# Designing a minibinder against arsenate reductase

The binder covers a surface of bacterial arsenate reductase made largely of loops, where exposed backbone lies between a cluster of positively charged side chains and a short helical stretch.

Target sequence: MSCEAVAVEIWINPACSKCRSALTVLDAEGADYTVRHYLERPPTAQEIRDVLTRLGLEPWDITRTGEPVAAQLGLDGWPRDATQRDRWIDALATHPILIQRPIITADDGSAVLARSPESVRAALGDPETGTASTDTGRTR

Starting binder, 65 residues: GPEYFSPLQERIAEKIEEAWQNGAKTFTEADDLLDDEEEDEAQKGLWISRLLKQKYPEVYKAYYQ

Modelled complex:
């Protein structure tokens, strides 16, 4: 494993066990990181667009559709295509509990939806190799 | 009429109900107790709110109302 020190930001919900696990891995790796409490300081629609571009994902790929607000919005009826992309992004900005987490963004402009220890470590890897986003946040 | 749910979905709902019994105040807190496969399934769609409404109405009321 590369020992390169990449400065990262991690989006944290303290109630999330995967967020706590990600912090444990970052600490064990000696990573230089800051914490974004995204429920207290919600990302804007533009920040969400930027993060999605860095992740290489669509808004529906990072939406927690099991949350009560997803049911209230009727998200299962929303088309998952380019015509509805901004609608999904606006839902995430308005209801940040919908955002899948943790998300790690790195100084090199990459991002990872860090749902596993492997993906956390990958976020700290050499960005010139093109391996910075190894966990896309797909639930499989 | 009752909707069919998979064995995995039934197991997830049982864990959510158990978390509610043990004091979890929100869906998000209850979801935290699921393993990776279960959490991934729980977040794929709106099936869990429908299952809870049908089979665990007190949990549904607590988390969704």

All structures and outcomes here come from computation, and none from experiment. Each round makes substitutions in the current lead, the best design so far, and is judged against it.

## The central loop and its flanks

Round 1. What do Lys44→Tyr and Gly45→His do together? Binder Lys44, in helix 3, grazes target Thr65 and Arg80, while Gly45, in the following loop, hydrogen-bonds through its backbone to Thr65.

Result: The pair is expected to hurt. Tyr44 finds no steady partner, while His45 keeps the bond and adds contacts along target Arg64 to Gly66. The binder shifts and loses salt bridges from its Asp36 and Glu39, perhaps to accommodate the added bulk.

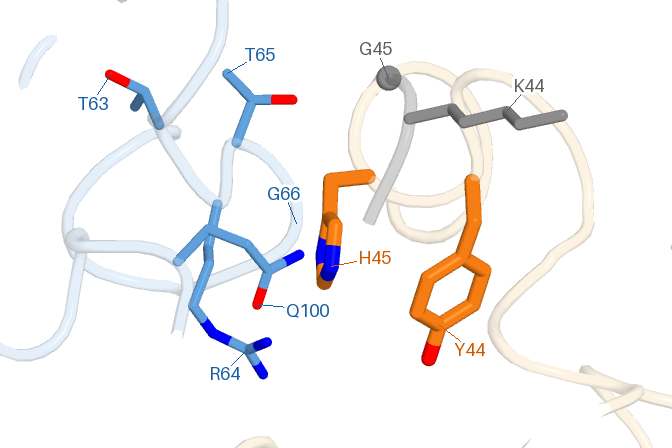
Gly45→His and Lys44→Tyr near target Arg64, Thr65 and Gly66, with the old binder laid onto the new pose (old side chains gray, new ones orange, target residues blue). Throughout, dashed lines are the polar contacts of just the one model drawn; the text goes by what most predictions agree on, which may be fewer bonds.

Round 2. Binder Arg50, in helix 4, forms a salt bridge with target Asp76. How does Arg50→Ile fare?

Result: It is expected to hurt badly, and the binder can no longer be placed reliably. A branched, nonpolar side chain may suit this site poorly, though the lost bridge need not be the cause.

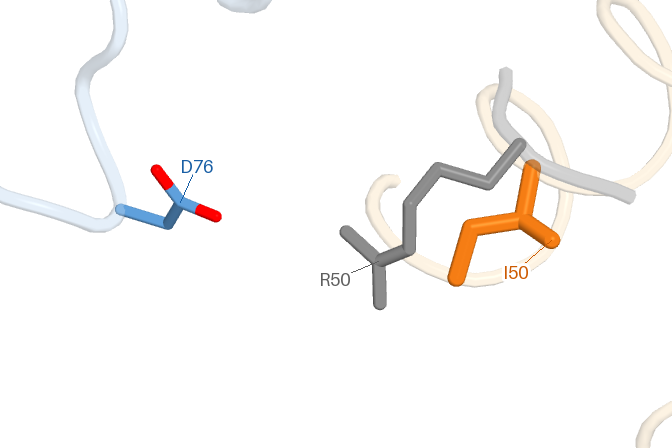
Arg50→Ile beside target Asp76, with the variant laid onto the earlier design's pose.

Round 3. What about Lys44→His, where the binder's lysine only brushes target Thr65 and Arg80?

Result: Little difference is expected, and the current lead stays. His44 lightly touches Thr65, and binder Asp32 loses its packing against target Cys16. The lysine itself probably contributes little.

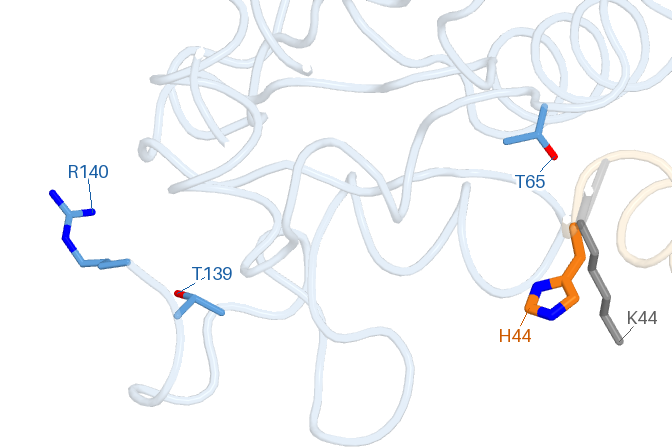
Lys44→His with target Thr65, Thr139 and Arg140.

Round 4. Binder Thr28, in helix 2, hydrogen-bonds to target Glu67, and binder Lys44 sits at the interface's edge. What follows from Thr28→Tyr with Lys44→Trp?

Result: This is expected to hurt greatly. No dependable arrangement of the complex emerges. One or both large rings may be hard to fit, but their effects cannot be separated.

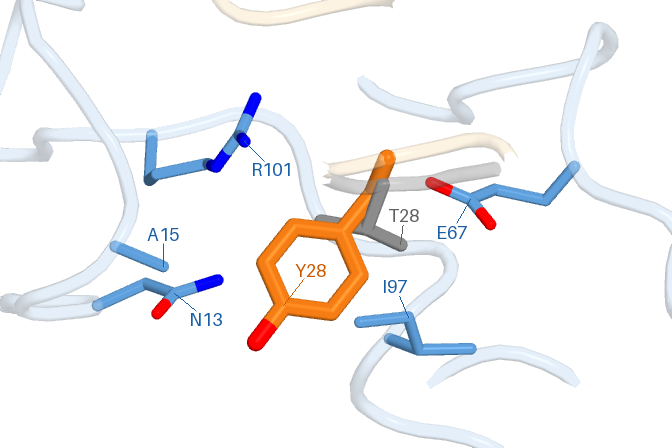
Thr28→Tyr among target Asn13, Glu67, Ile97 and Arg101.

Round 5. What happens with Glu39→Lys and Arg50→Asn? Binder Glu39, in helix 3, forms salt bridges with target Lys18, Arg64, Arg101 and Arg115, while binder Arg50 pairs with target Asp76.

Result: The substitutions are expected to hurt. Lys39 hydrogen-bonds to target Ser17 instead, and Asn50 has no lasting contact. Binder Asp40 picks up target Arg115, but placing a positive charge beside this basic cluster is probably unfavorable.

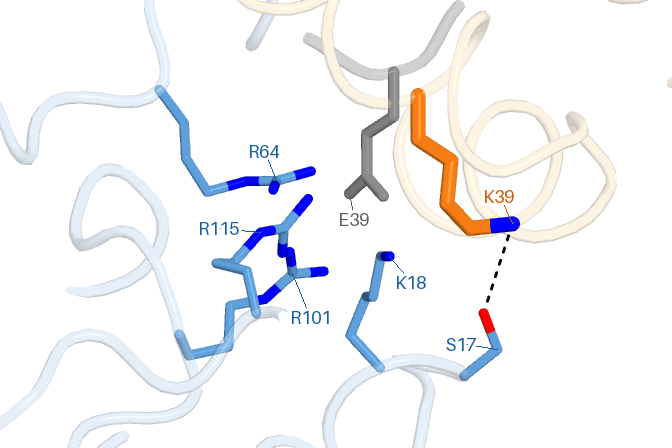
Glu39→Lys with target Ser17, Lys18, Arg64, Arg101 and Arg115.

Round 6. Binder Thr28 bonds to target Glu67, and the binder's loop residue Leu46 rests against target Thr65 and Asp76. What do Thr28→Ser and Leu46→Ser change?

Result: They are expected to be about neutral and are not kept. Ser28 preserves the Glu67 bond, and Ser46 hydrogen-bonds to Asp76. That new bond may offset the loss of the salt bridges to target Lys18 and Asp76, or those bridges may matter little.

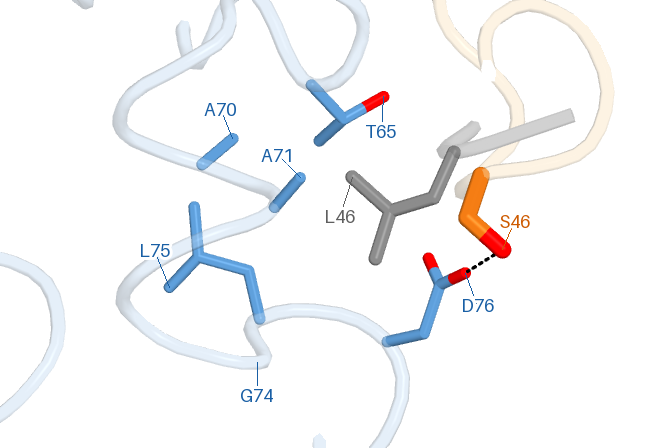
Leu46→Ser near target Thr65, Ala70, Leu75 and Asp76.

## Around target Thr65

Round 7. Binder Gln43, in helix 3, lies against target Arg64 and bonds through its backbone to target Thr65. What does Gln43→Asn do?

Result: It is expected to help greatly, and this design becomes the current lead. Asn43 retains the Arg64 packing and a backbone bond to Thr65, while its side chain hydrogen-bonds to the backbone of target Gly66. The shorter amide plausibly fits more easily against this loop.

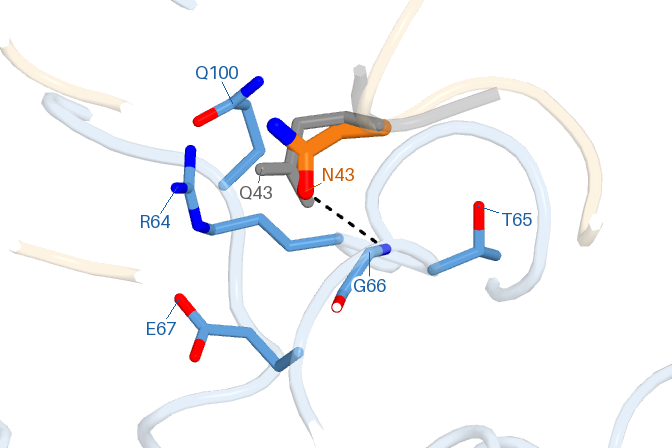
Gln43→Asn beside target Arg64, Thr65 and Gly66.

Round 8. How does Asn43→Leu fare, replacing the amide that bonds to target Gly66 with a nonpolar group of similar size?

Result: Leucine is expected to hurt severely, so Asn43 stays. Leu43 still contacts target Arg64 and Thr65, but the Gly66 bond disappears, as does the bridge from binder Glu39 to target Lys18. This suggests that the position needs polarity as well as compactness.

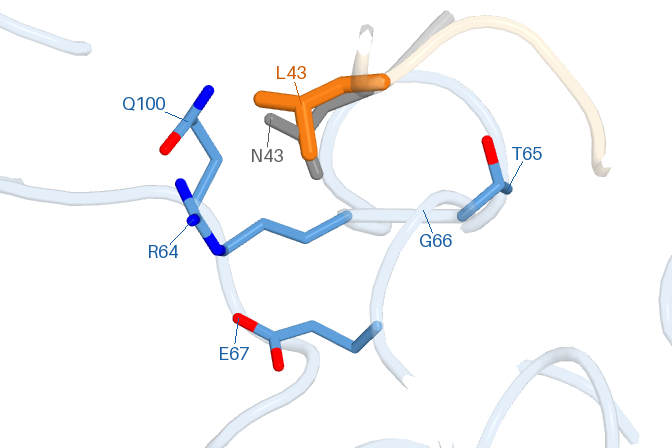
Asn43→Leu beside target Arg64, Thr65 and Gly66.

Round 9. Binder Ala42, in helix 3, skims target Thr65 and Gly66, and binder Leu46 now lies against target Thr65, Ala70, Leu75 and Asp76. What comes of Ala42→Val with Leu46→Met?

Result: Together they are expected to help, and both join the current lead. Val42 makes a backbone hydrogen bond to Thr65, and Met46 also reaches target Ala71. Binder Glu39 trades its bridges to target Lys18 and Arg101 for a bond to Gln100, and binder Asn43 now bonds to the Thr65 backbone. Flexible methionine may fill its patch better, although either substitution could account for the gain.

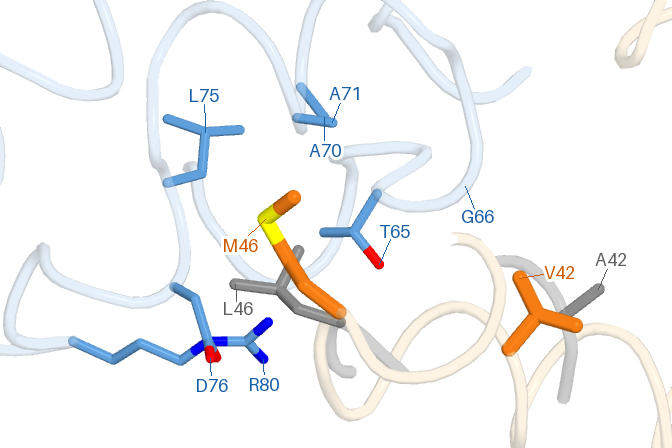
Leu46→Met and Ala42→Val with target Thr65, Ala70, Ala71, Leu75 and Asp76.

## The basic cluster and its neighbors

Round 10. What is the effect of Thr28→Glu with Val42→Gln? Binder Thr28 bonds to target Glu67, and the backbone of binder Val42 to target Thr65.

Result: The combination is expected to hurt considerably. Glu28 turns to target Asn13 and Arg101, and Gln42 bonds to the backbone of target Gly66. These plausible contacts do not explain the drop, though a carboxylate near Glu67 could be repelled.

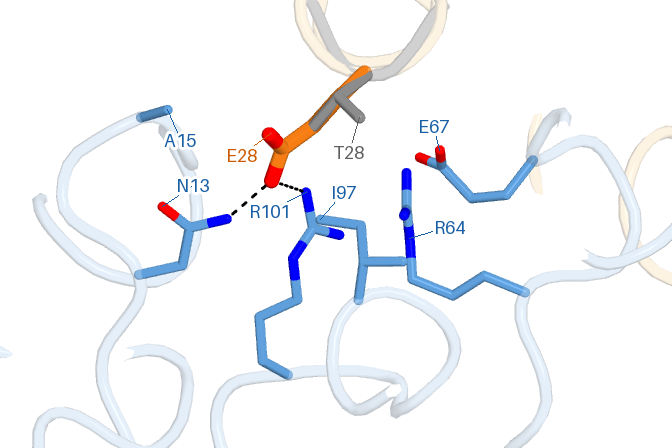
Thr28→Glu among target Asn13, Glu67 and Arg101.

Round 11. Binder Asp32, in helix 2, nestles against target Cys16 and Ser17, bonding to the serine's backbone and side chain. Binder Glu39 engages target Gln100 and Arg115. What do Asp32→Ala and Glu39→Gln bring?

Result: They are expected to hurt a great deal. Ala32 hardly reaches Ser17, and Gln39 holds only a hydrogen bond to Arg115. The lost serine bonds and the reduced negative charge facing a basic surface are both likely contributors.

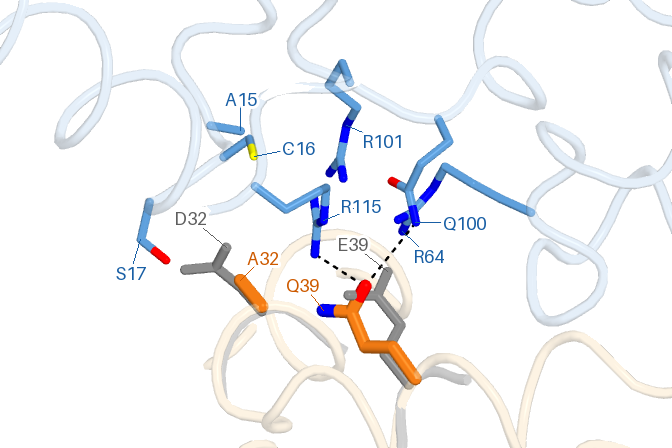
Glu39→Gln and Asp32→Ala with target Cys16, Ser17, Gln100 and Arg115.

Round 12. What happens when binder Asp31, the helix 2 residue that forms a salt bridge with target Arg64, undergoes Asp31→Tyr?

Result: Tyrosine is expected to hurt sharply. It lies across target Arg64, Gly66 and Glu67 and bonds to the Gly66 backbone, while binder Asp32 gives up its Ser17 bonds for bridges to target Arg64 and Arg101. Broader contact apparently cannot replace the original arrangement of the aspartates.

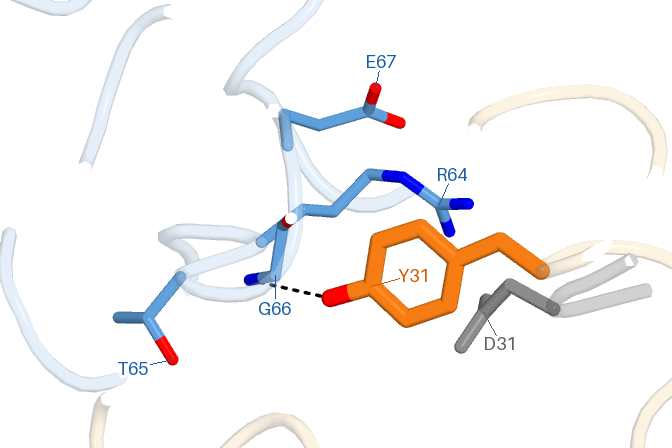
Asp31→Tyr with target Arg64, Gly66 and Glu67.

## Along the target's backbone from Asp61 to Pro68

Round 13. Binder Glu41, in helix 3, has no steady target partner. Binder Asn43 touches target Arg64 and hydrogen-bonds with Thr65 and Arg80. How do Glu41→Leu and Asn43→Gln fare?

Result: They are expected to hurt. Leu41 remains unengaged, and Gln43 bonds to target Thr65 and Gly66, but binder Val42 loses its Thr65 bond and binder Arg50 its salt bridge. The longer amide may unsettle its neighbors, though Leu41 could share the blame.

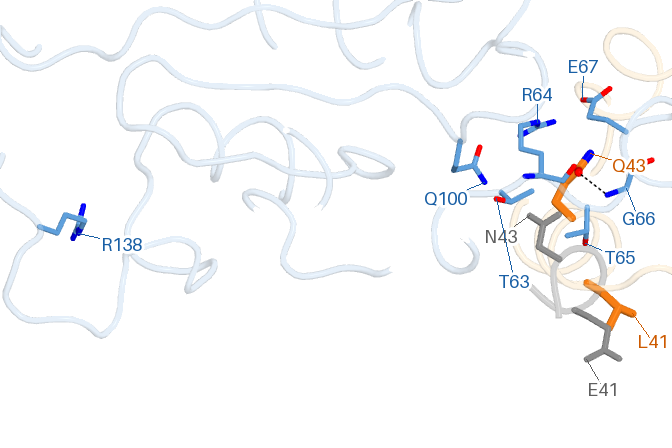
Asn43→Gln and Glu41→Leu with target Arg64, Thr65, Gly66 and Arg138.

Round 14. What if Asn43→Gln comes with Lys44→Ser? The binder's asparagine bonds to the backbone of target Thr65, and its lysine just reaches target Arg80.

Result: This pairing is expected to hurt heavily. Gln43 makes only glancing contacts around target Asp61, Thr65 and Gln100, and Ser44 makes none that persist. Losing the hydrogen bonds at position 43 is a likely cause.

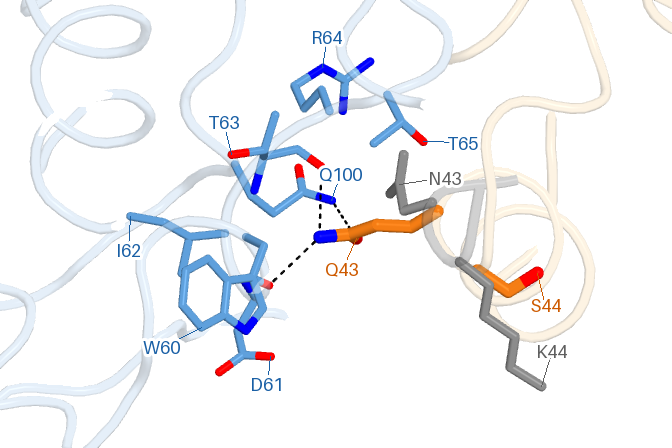
Asn43→Gln and Lys44→Ser near target Asp61, Thr63, Thr65 and Gln100.

Round 15. Binder Asp31 pairs with target Arg64, and binder Tyr63, in helix 5, grazes target Pro68. What do Asp31→Ile and Tyr63→Phe do?

Result: They are expected to hurt markedly. Ile31 scarcely meets Arg64, Phe63 still grazes Pro68, and binder Asp32 slips off target Cys16. In light of round 12, the missing carboxylate at position 31 is the likelier explanation.

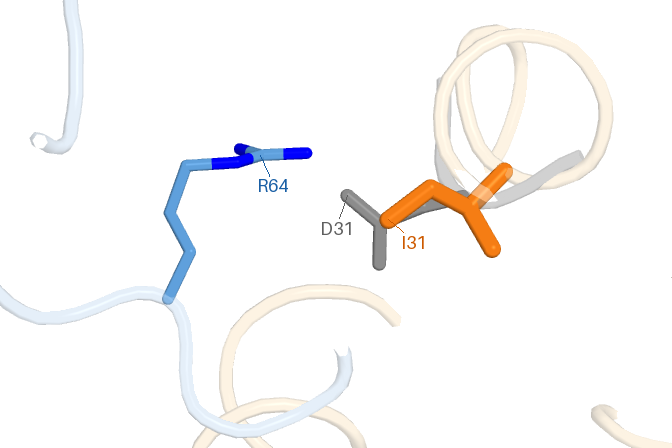
Asp31→Ile beside target Arg64.

Round 16. What comes of Asp40→Gln with Asn43→Gln? Binder Asp40, in helix 3, has faint contact with target Arg138, while binder Asn43 engages target Arg64, Thr65 and Arg80.

Result: The two glutamines are expected to hurt. Gln40 has no stable partner. Gln43 bonds to target Thr65 and the Asp61 backbone but leaves Arg64. As round 7 suggests, glutamine may be too long here.

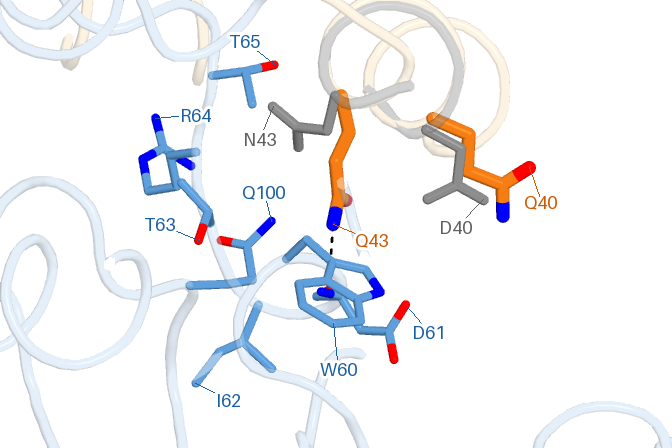
Asn43→Gln and Asp40→Gln with target Asp61, Arg64 and Thr65.

Round 17. Binder Ile48, in helix 4, lightly touches target Gly66. What does Ile48→Ala do?

Result: It is expected to hurt. Ala48 has no steady contact with the target. So small a change in contacts explains little, and isoleucine may instead support the binder's own fold.

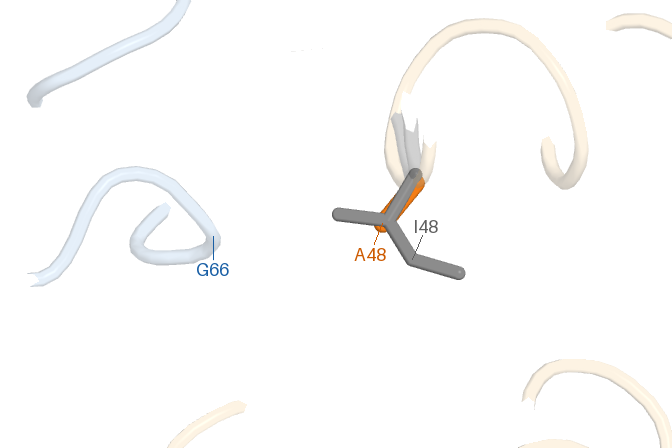
Ile48→Ala near target Gly66.

## The whole interface

The best design is the current lead from round 9. It carries Ala42→Val, Gln43→Asn and Leu46→Met and is predicted to be far better than the starting binder.

Final sequence: GPEYFSPLQERIAEKIEEAWQNGAKTFTEADDLLDDEEEDEVNKGMWISRLLKQKYPEVYKAYYQ

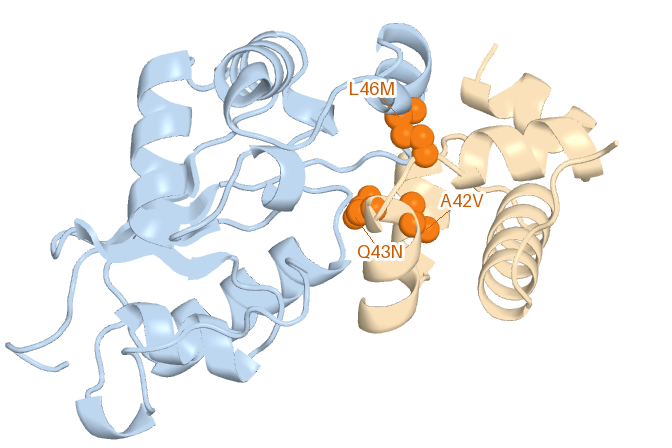
The final complex, with the target pale blue, the binder pale orange and the side chains that differ from the start as orange spheres.

What does this target want from a binder? The predictions favor acidic side chains facing its basic cluster. The clearest case is binder Asp31 against target Arg64. Binder Asp32 at target Ser17 and binder Glu39 at target Gln100 and Arg115 also appear valuable, although they change only in paired substitutions.

Along the target's Thr65 loop, the predictions favor the short amide of asparagine at binder position 43, flanked by backbone hydrogen bonds from Val42 and Gly45. Together with Val42, they prefer a flexible, nonpolar Met46 against target Ala70, Ala71 and Leu75. A small hydroxyl side chain at binder position 28 suits target Glu67, and binder Ile48 and Arg50 are best retained, while position 44 tolerates histidine.

The predictions disfavor removing the interface acids, placing leucine or glutamine at position 43 and, in the pairs tried, adding bulk at positions 28 and 45. Extra contacts alone are a poor guide when they displace the existing polar bonds.